A nanobody against a Moraxella Arm DNA-binding domain

We begin with a 115-residue nanobody, placed against a helix, a strand and nearby loops of an Arm DNA-binding domain-containing protein from Moraxella. Nothing here is measured: every structure and every effect on binding is a prediction.

Target sequence, possibly one domain of the protein: MIEVKTDKQIIALKADQKEYHAKVHGKPRLSIRVRATKKGETKEWVYRYTKNGHTHKEFLGNYPTVSMAMAFDKWQELNELISKDIDPKTHYAKQAKEKERQKKINSALSVWRGQKHSRGAKKTR

Starting design: QVQLVESGGALVQPGGSLRLSCAASGFTLSDGILRWYRQAPGKEREWVAGMDGFNGSTSYEDSVKGRFTISRDDARNTVYLQMNSLKPEDTAVYYCNVDIFGDYWGQGTQVTVSS

Folding the sequences together gives this model.
Amino acid sequence: MIEVKTDKQIIALKADQKEYHAKVHGKPRLSIRVRATKKGETKEWVYRYTKNGHTHKEFLGNYPTVSMAMAFDKWQELNELISKDIDPKTHYAKQAKEKERQKKINSALSVWRGQKHSRGAKKTR
Amino acid sequence: QVQLVESGGALVQPGGSLRLSCAASGFTLSDGILRWYRQAPGKEREWVAGMDGFNGSTSYEDSVKGRFTISRDDARNTVYLQMNSLKPEDTAVYYCNVDIFGDYWGQGTQVTVSS
Repeated sequence: MIEVKTDKQIIALKADQKEYHAKVHGKPRLSIRVRATKKGETKEWVYRYTKNGHTHKEFLGNYPTVSMAMAFDKWQELNELISKDIDPKTHYAKQAKEKERQKKINSALSVWRGQKHSRGAKKTR
Repeated sequence: QVQLVESGGALVQPGGSLRLSCAASGFTLSDGILRWYRQAPGKEREWVAGMDGFNGSTSYEDSVKGRFTISRDDARNTVYLQMNSLKPEDTAVYYCNVDIFGDYWGQGTQVTVSS
């Protein structure tokens, strides 16, 4: 299996007839999936784990948009979840719902504060 | 080839202690997510303890926290579960597990806590 350690090595990966994975040196369960596309190729960070006897993949985004440093941070976070027997898919789904709820609250507070301030300024005339 | 062999399961009295061993081969412990599970008769297998092999961080299921300790010996490539203050509800087959490039299990070792 091809192994990569540096950005130069990742950049050098080329599409083939079939998709392939290059494992990341020193980061078990982390790989880059190289696929040919109509417009060229994609290099996608993949974290692979096992849950209830089934292999699962967590896609972490495309290189270079997701840098090596960002991928390594995500790798460490996923290791923590897996060690606690926490399903990453469930964990991230819960986080996404909470983030969206907070965004709606903050947006509503911003609008309410703007309306109150405008009304108050008018009345203090 | 990744292989895990558990040993150390025994019959012990309530309040007793026991250390389980999991001899690993085919990978370096620092590369794995290391875990212990248990399965009592008629029950689903449950997670007991885990260790991130990379940084040594450990975690425990609530009912065993403070009584059980996961540890390892890198020189012997062996994972341990030290079990103290054993209770009848700890009776189960205990399994060593690793996730590295696949999910690998040992054969299990029987722990029985009975007076």

Numbering is sequential along each chain, with no antibody scheme. In CDR1, Asp31 meets the target's Pro28 and Arg29, Ile33 lies between its Arg29 and helix, and Arg35 hydrogen-bonds to its Ile82 backbone. Framework residues Tyr37 and Trp47 cover target residues Ser83 to Asp85. In CDR2, Phe54 rests on the target's Trp75 and Ser59 on its Lys84. CDR3 hydrogen-bonds to the target's Arg29, Arg48 and Thr50.

1. Our first mutant takes methionine 51 to asparagine, in CDR2, and is far less likely to bind, by the model. The methionine only grazes the target's Ser83, yet the mutant has no reliable placement. Perhaps this hydrophobic side chain supports the nanobody's own fold.

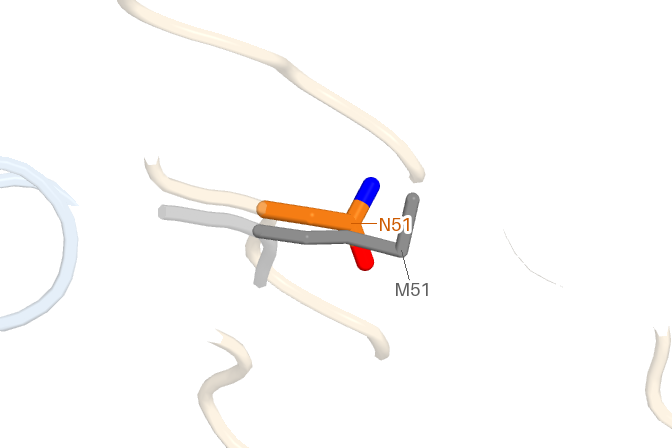
Methionine 51 to asparagine, old side chain gray and new orange, with no target residue (blue in these close-ups) near enough to draw. These views use one predicted model apiece and draw its polar contacts as dashes; the text follows the consensus of the predictions, so the two can differ.

2. With aspartate 99 to asparagine, in CDR3, predicted binding is improved. The residue keeps its backbone hydrogen bond to the target's Arg29, releases the Thr50 backbone and now touches Ile82. The binder's Ile100 gains a bond to Arg29, while its Asp103 loses one to Thr50. A neutral side chain plausibly sits better beside hydrophobic Ile82. We carry this swap forward.

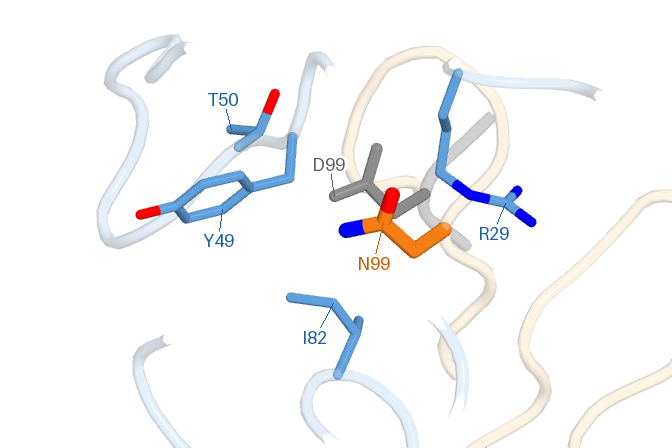
Aspartate 99 to asparagine, with target residues Arg29, Tyr49, Thr50 and Ile82.

3. Next come aspartate 31 to asparagine and aspartate 103 to asparagine, and computed binding goes down sharply. The aspartates touch the target's Pro28, Arg29 and Thr50; the mutant finds no convincing position. Losing negative charge near Arg29 may matter, but we cannot separate the swaps.

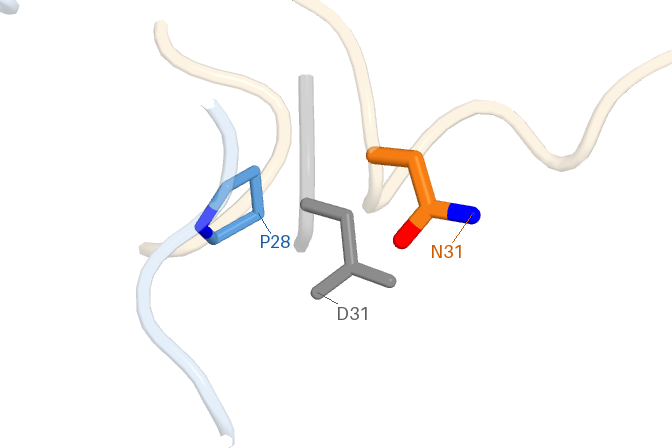
Aspartate 31 to asparagine, beside the target's Pro28.

4. Isoleucine 33 to methionine, in CDR1, ranks far lower. The isoleucine nestles among the target's Arg29, Asn79, Ile82 and Ser83, whereas the mutant cannot be placed with confidence. This spot may need a compact, branched side chain.

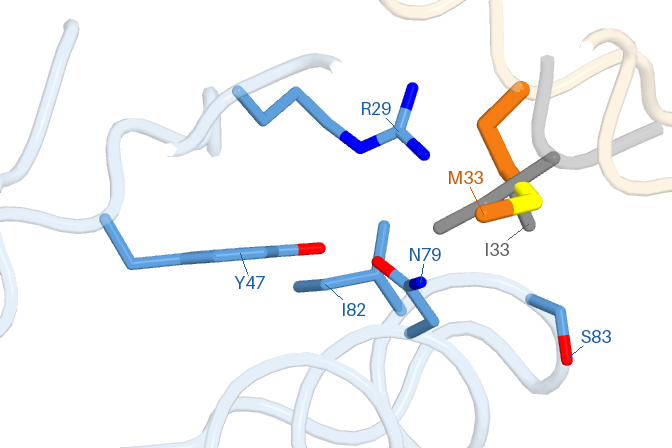
Isoleucine 33 to methionine, among target residues Arg29, Tyr47, Asn79, Ile82 and Ser83.

5. Now we pair asparagine 99 to phenylalanine with phenylalanine 101 to threonine, and computed binding goes up. Phe99 lies against the target's Arg29, Tyr49 and Ile82, a plausible home for a nonpolar ring. Position 101 leaves the target's Pro28 and Arg29 to bond backbone to backbone with its Thr50. The binder's Asp31 loses its bond to Arg29, and Asp103 its contact with Thr50. Either swap could be responsible, and both stay.

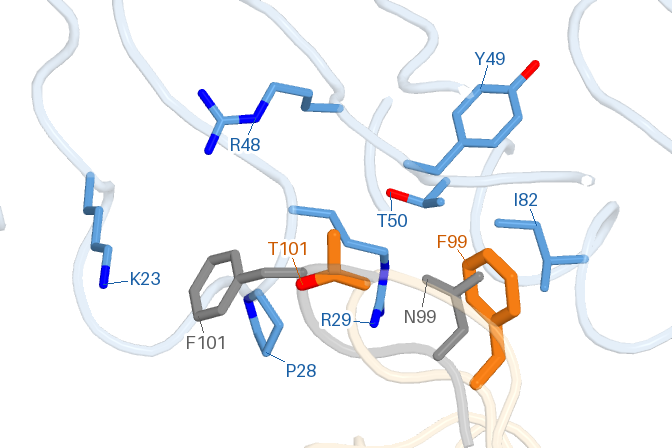
Asparagine 99 to phenylalanine and phenylalanine 101 to threonine, with target residues including Pro28, Arg29, Tyr49, Thr50 and Ile82.

6. Glycine 50 to isoleucine plus methionine 51 to asparagine leaves predicted binding greatly reduced. The binder's Ile50 reaches the target's Ser83 and Lys84, but Asn51 makes no lasting contact. Despite new polar contacts elsewhere, the binder's Ile33 slips off target Arg29 and Asn79. Since Asn51 fares badly alone, it is the likelier cause.

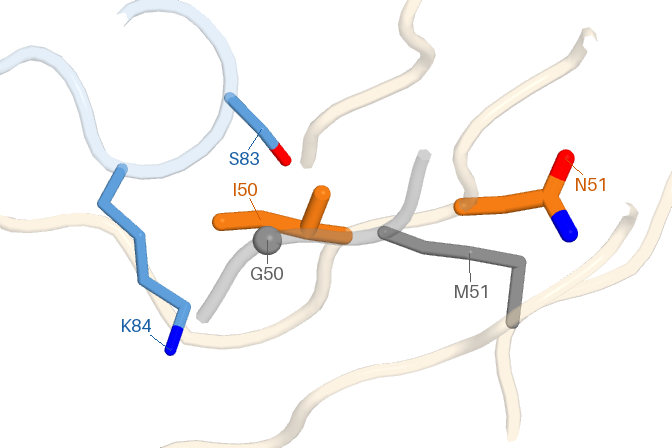
Glycine 50 to isoleucine and methionine 51 to asparagine, near the target's Ser83 and Lys84.

7. The mutant with serine 59 to tyrosine and phenylalanine 99 to methionine is more likely to bind, by the model. Where serine touches only the target's Lys84, the larger tyrosine also covers Glu80 and Ser83. Flexible Met99 keeps the ring's partners, adds target Thr50 and restores the backbone bond to Arg29. The binder's Asp31 and Asp103 regain their lost contacts, and Thr101's backbone now bonds to the Thr50 side chain. The credit cannot be divided, and this becomes the best design so far.

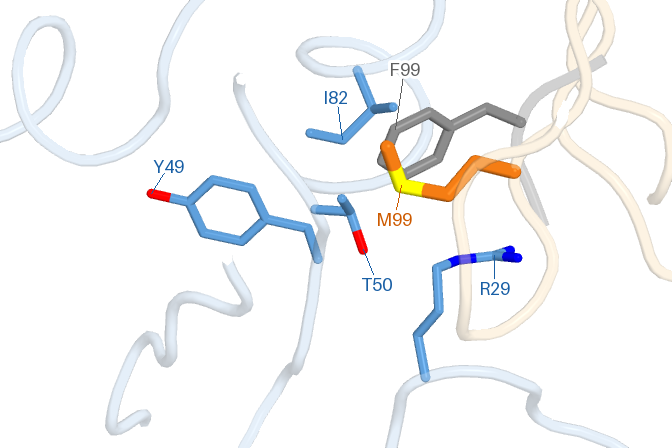
Phenylalanine 99 to methionine, with target residues Arg29, Tyr49, Thr50 and Ile82.

8. For phenylalanine 54 to glycine with aspartate 103 to serine, predicted binding is essentially unchanged. Glycine gives up the target's Trp75, serine still touches its Thr50, and the binder's Met99 eases off Arg29. The aromatic contact seems dispensable, though we keep the best design so far.

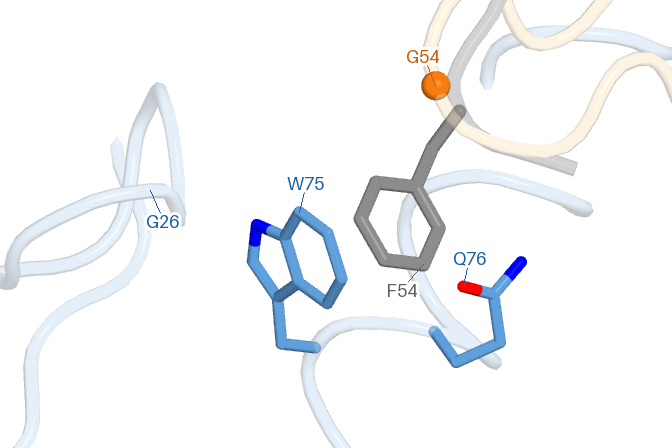
Phenylalanine 54 to glycine, near the target's Gly26, Trp75 and Gln76.

9. Glycine 102 to asparagine and aspartate 103 to leucine together rank about level with the best design so far. Position 102 still only brushes the target's Thr50, and leucine rests on it as aspartate does. The charge at 103 appears unnecessary.

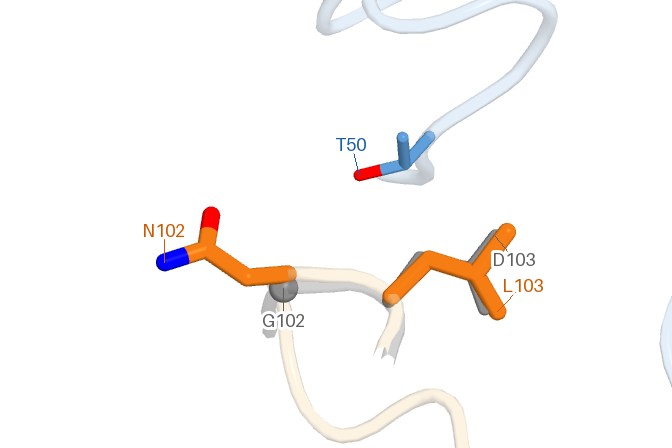
Glycine 102 to asparagine and aspartate 103 to leucine, beside the target's Thr50.

10. With phenylalanine 54 to serine, computed binding holds about steady. Serine still touches the target's Trp75, and the binder's Asp52 settles against target Asn79. Again, the ring seems to add little.

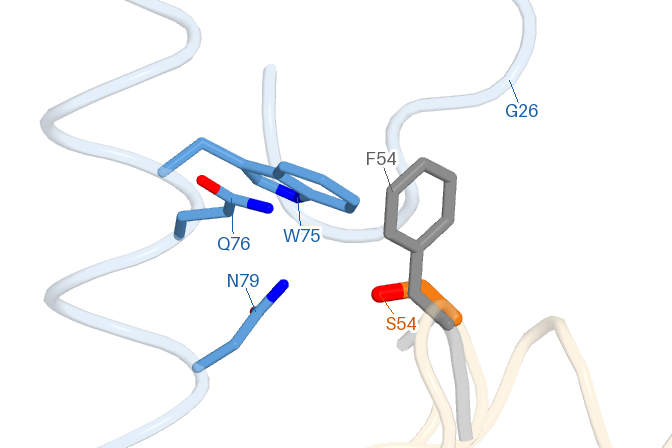
Phenylalanine 54 to serine, with target residues Gly26, Trp75, Gln76 and Asn79.

11. Combining arginine 35 to valine with aspartate 103 to histidine makes binding far less likely, by the model. The arginine lies along the target's Ile82 and Ser83, bonds to the Ile82 backbone and forms a salt bridge with Asp85. Short, uncharged valine keeps none of this. Histidine adds a bond to the target's Thr50 backbone, so suspicion falls on the valine.

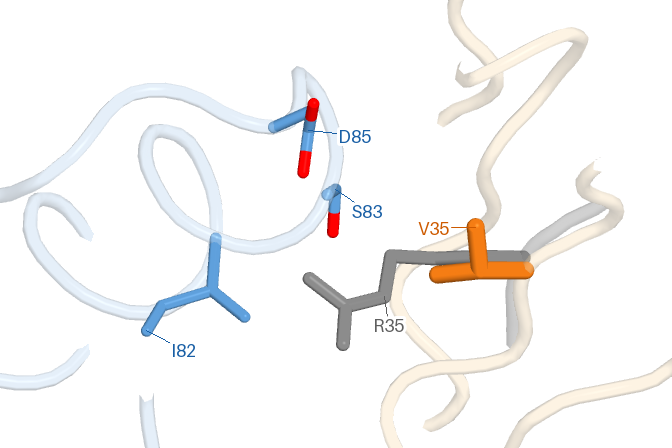
Arginine 35 to valine, facing the target's Ile82, Ser83 and Asp85.

12. Glycine 102 to alanine makes little difference to predicted binding. Either residue merely skims the target's Thr50, so the added methyl group probably has little to hold.

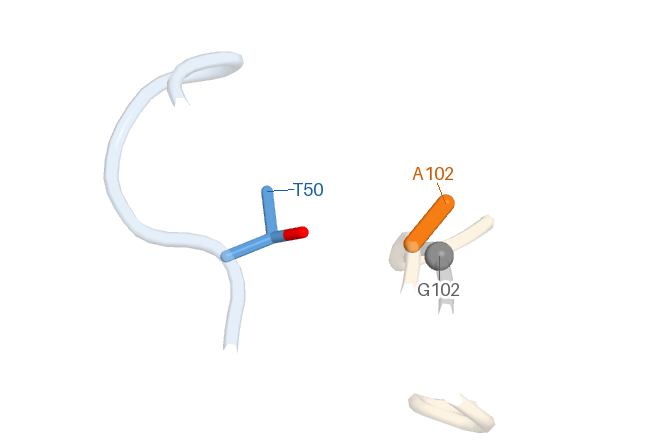
Glycine 102 to alanine, near the target's Thr50.

13. Aspartate 103 to glutamate ranks much the same. The longer acid touches the target's Thr50 as before, and its extra reach finds no new partner.

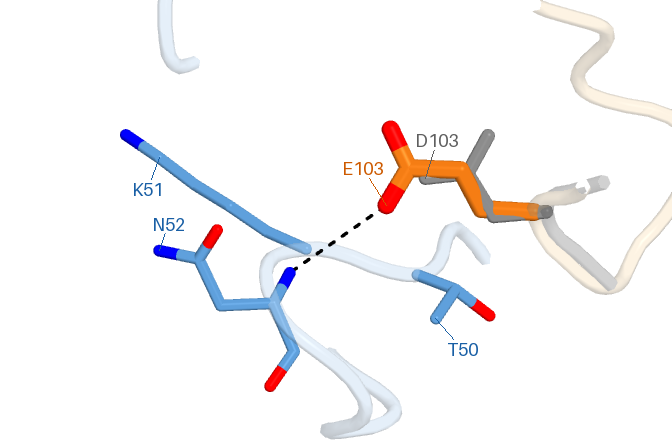
Aspartate 103 to glutamate, with target residues Thr50, Lys51 and Asn52.

14. After glycine 102 to proline, computed binding hardly moves. Proline stays at the fringe of the target's Thr50. The binder's Met99 stops leaning on target Arg29, and Ile100 and Thr101 lose their backbone bonds to the target. The contacts do not explain why this costs so little.

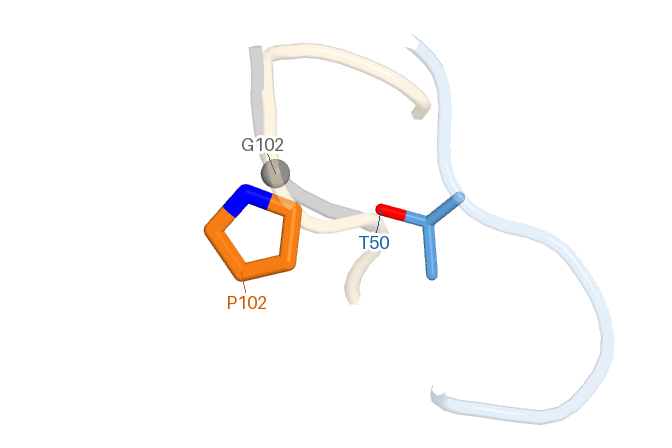
Glycine 102 to proline, near the target's Thr50.

15. We try isoleucine 33 to leucine with methionine 99 to leucine, and the mutant is about as likely to bind, by the model. Leu33 loses the target's Ser83 and Leu99 its Thr50, but both retain Arg29 and Ile82. The binder's residues 101 and 103 shift to backbone pairing with Thr50. Leucine seems a fair hydrophobic substitute at both sites.

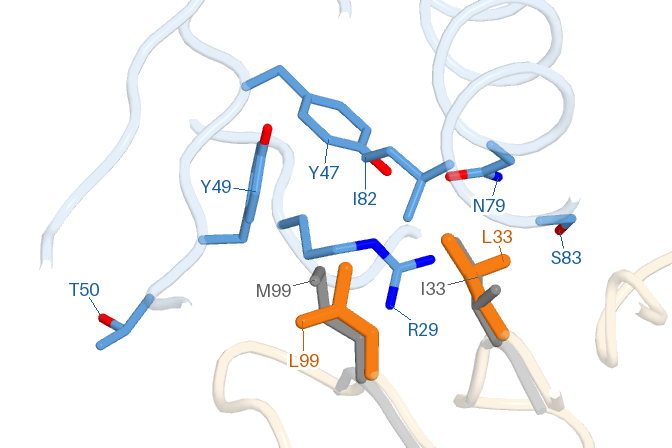
Isoleucine 33 to leucine and methionine 99 to leucine, with target residues including Arg29, Tyr49, Thr50, Asn79, Ile82 and Ser83.

16. Aspartate 103 to valine leaves predicted binding about where it is. Valine takes over the contact with the target's Thr50, which apparently accepts polar and nonpolar neighbours alike.

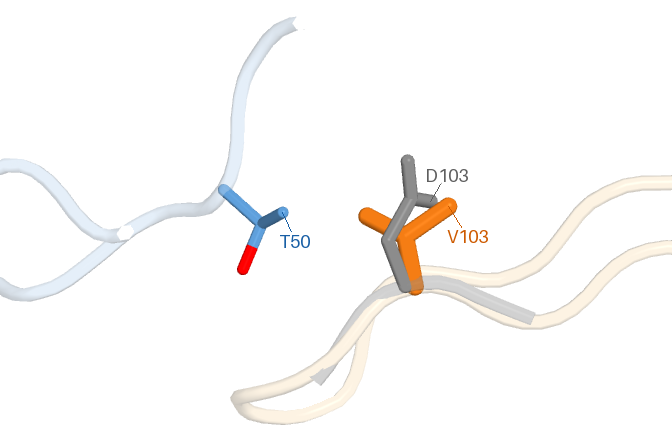
Aspartate 103 to valine, against the target's Thr50.

17. Phenylalanine 54 to tyrosine, alongside isoleucine 100 to valine, ranks roughly even. Tyrosine stays on the target's Trp75, and valine keeps the bond to its Arg29, which needs only backbone atoms. The binder's Thr101 loses its bond to target Thr50 at no evident cost.

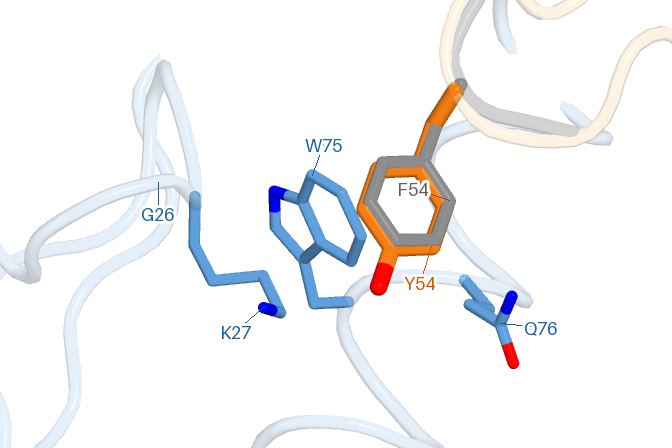
Phenylalanine 54 to tyrosine, with target residues Gly26, Lys27, Trp75 and Gln76.

18. With threonine 101 to glycine and glycine 102 to leucine, computed binding is much as before. Glycine preserves the backbone bond to the target's Thr50, suggesting the threonine side chain is optional. Leucine only brushes target Thr50 and Thr55.

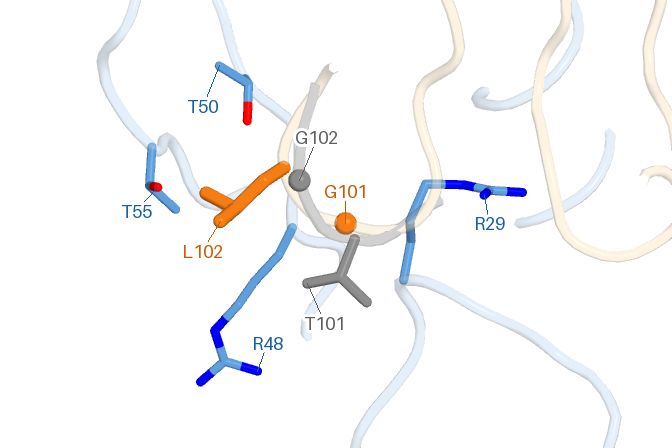
Threonine 101 to glycine and glycine 102 to leucine, with target residues Arg29, Arg48, Thr50 and Thr55.

19. Arginine 35 to leucine with aspartate 52 to serine ranks lower. Leucine touches the target's Ser83 but forfeits the Ile82 hydrogen bond and the Asp85 salt bridge. The binder's residue 52 stays marginal to target Asn79 and Ser83, while CDR3's contacts shift toward target Lys51 and Asn52. Losing the arginine is again the likely cause, though it is never swapped alone.

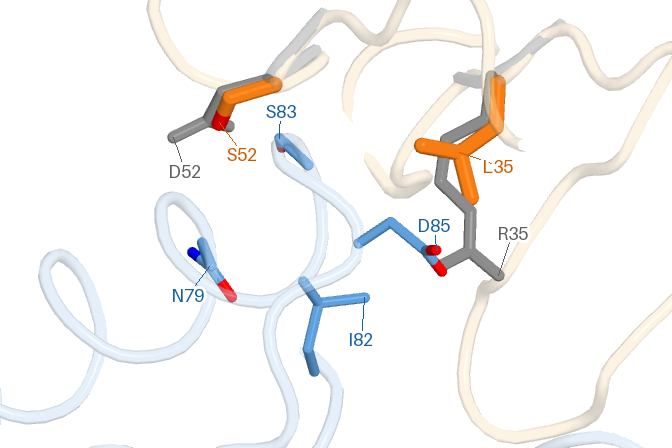
Arginine 35 to leucine and aspartate 52 to serine, with target residues Asn79, Ile82, Ser83 and Asp85.

The best design overall is mutant 7, which differs from the start by serine 59 to tyrosine, aspartate 99 to methionine and phenylalanine 101 to threonine. It ranks far higher than the start, with a confidently predicted interface.

Final design: QVQLVESGGALVQPGGSLRLSCAASGFTLSDGILRWYRQAPGKEREWVAGMDGFNGSTYYEDSVKGRFTISRDDARNTVYLQMNSLKPEDTAVYYCNVMITGDYWGQGTQVTVSS

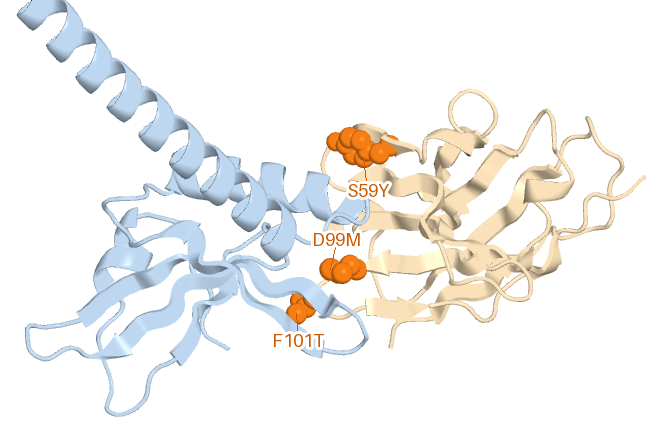
The final complex, target pale blue and binder pale orange, with side chains that differ from the start as orange spheres.

So what does this target want? The predictions favor hydrophobic side chains around its Arg29 and Ile82: isoleucine or leucine at binder position 33, and methionine or leucine at 99. They favor the binder's long, positive Arg35 reaching the target's Asp85, flanked by Tyr37 and Trp47, which make steady partners but are never varied. Tyrosine at binder position 59 suits the helix surface, though its benefit is not isolated.

The binder's positions 54 and 102 accept varied side chains, as does 103 in the later designs, while 100 and 101 bond through their backbones. The predictions argue against methionine at 33, asparagine at 51 and aspartate at 99. More tentatively, they warn against replacing the binder's Arg35 with a nonpolar residue or removing the charge of its Asp31.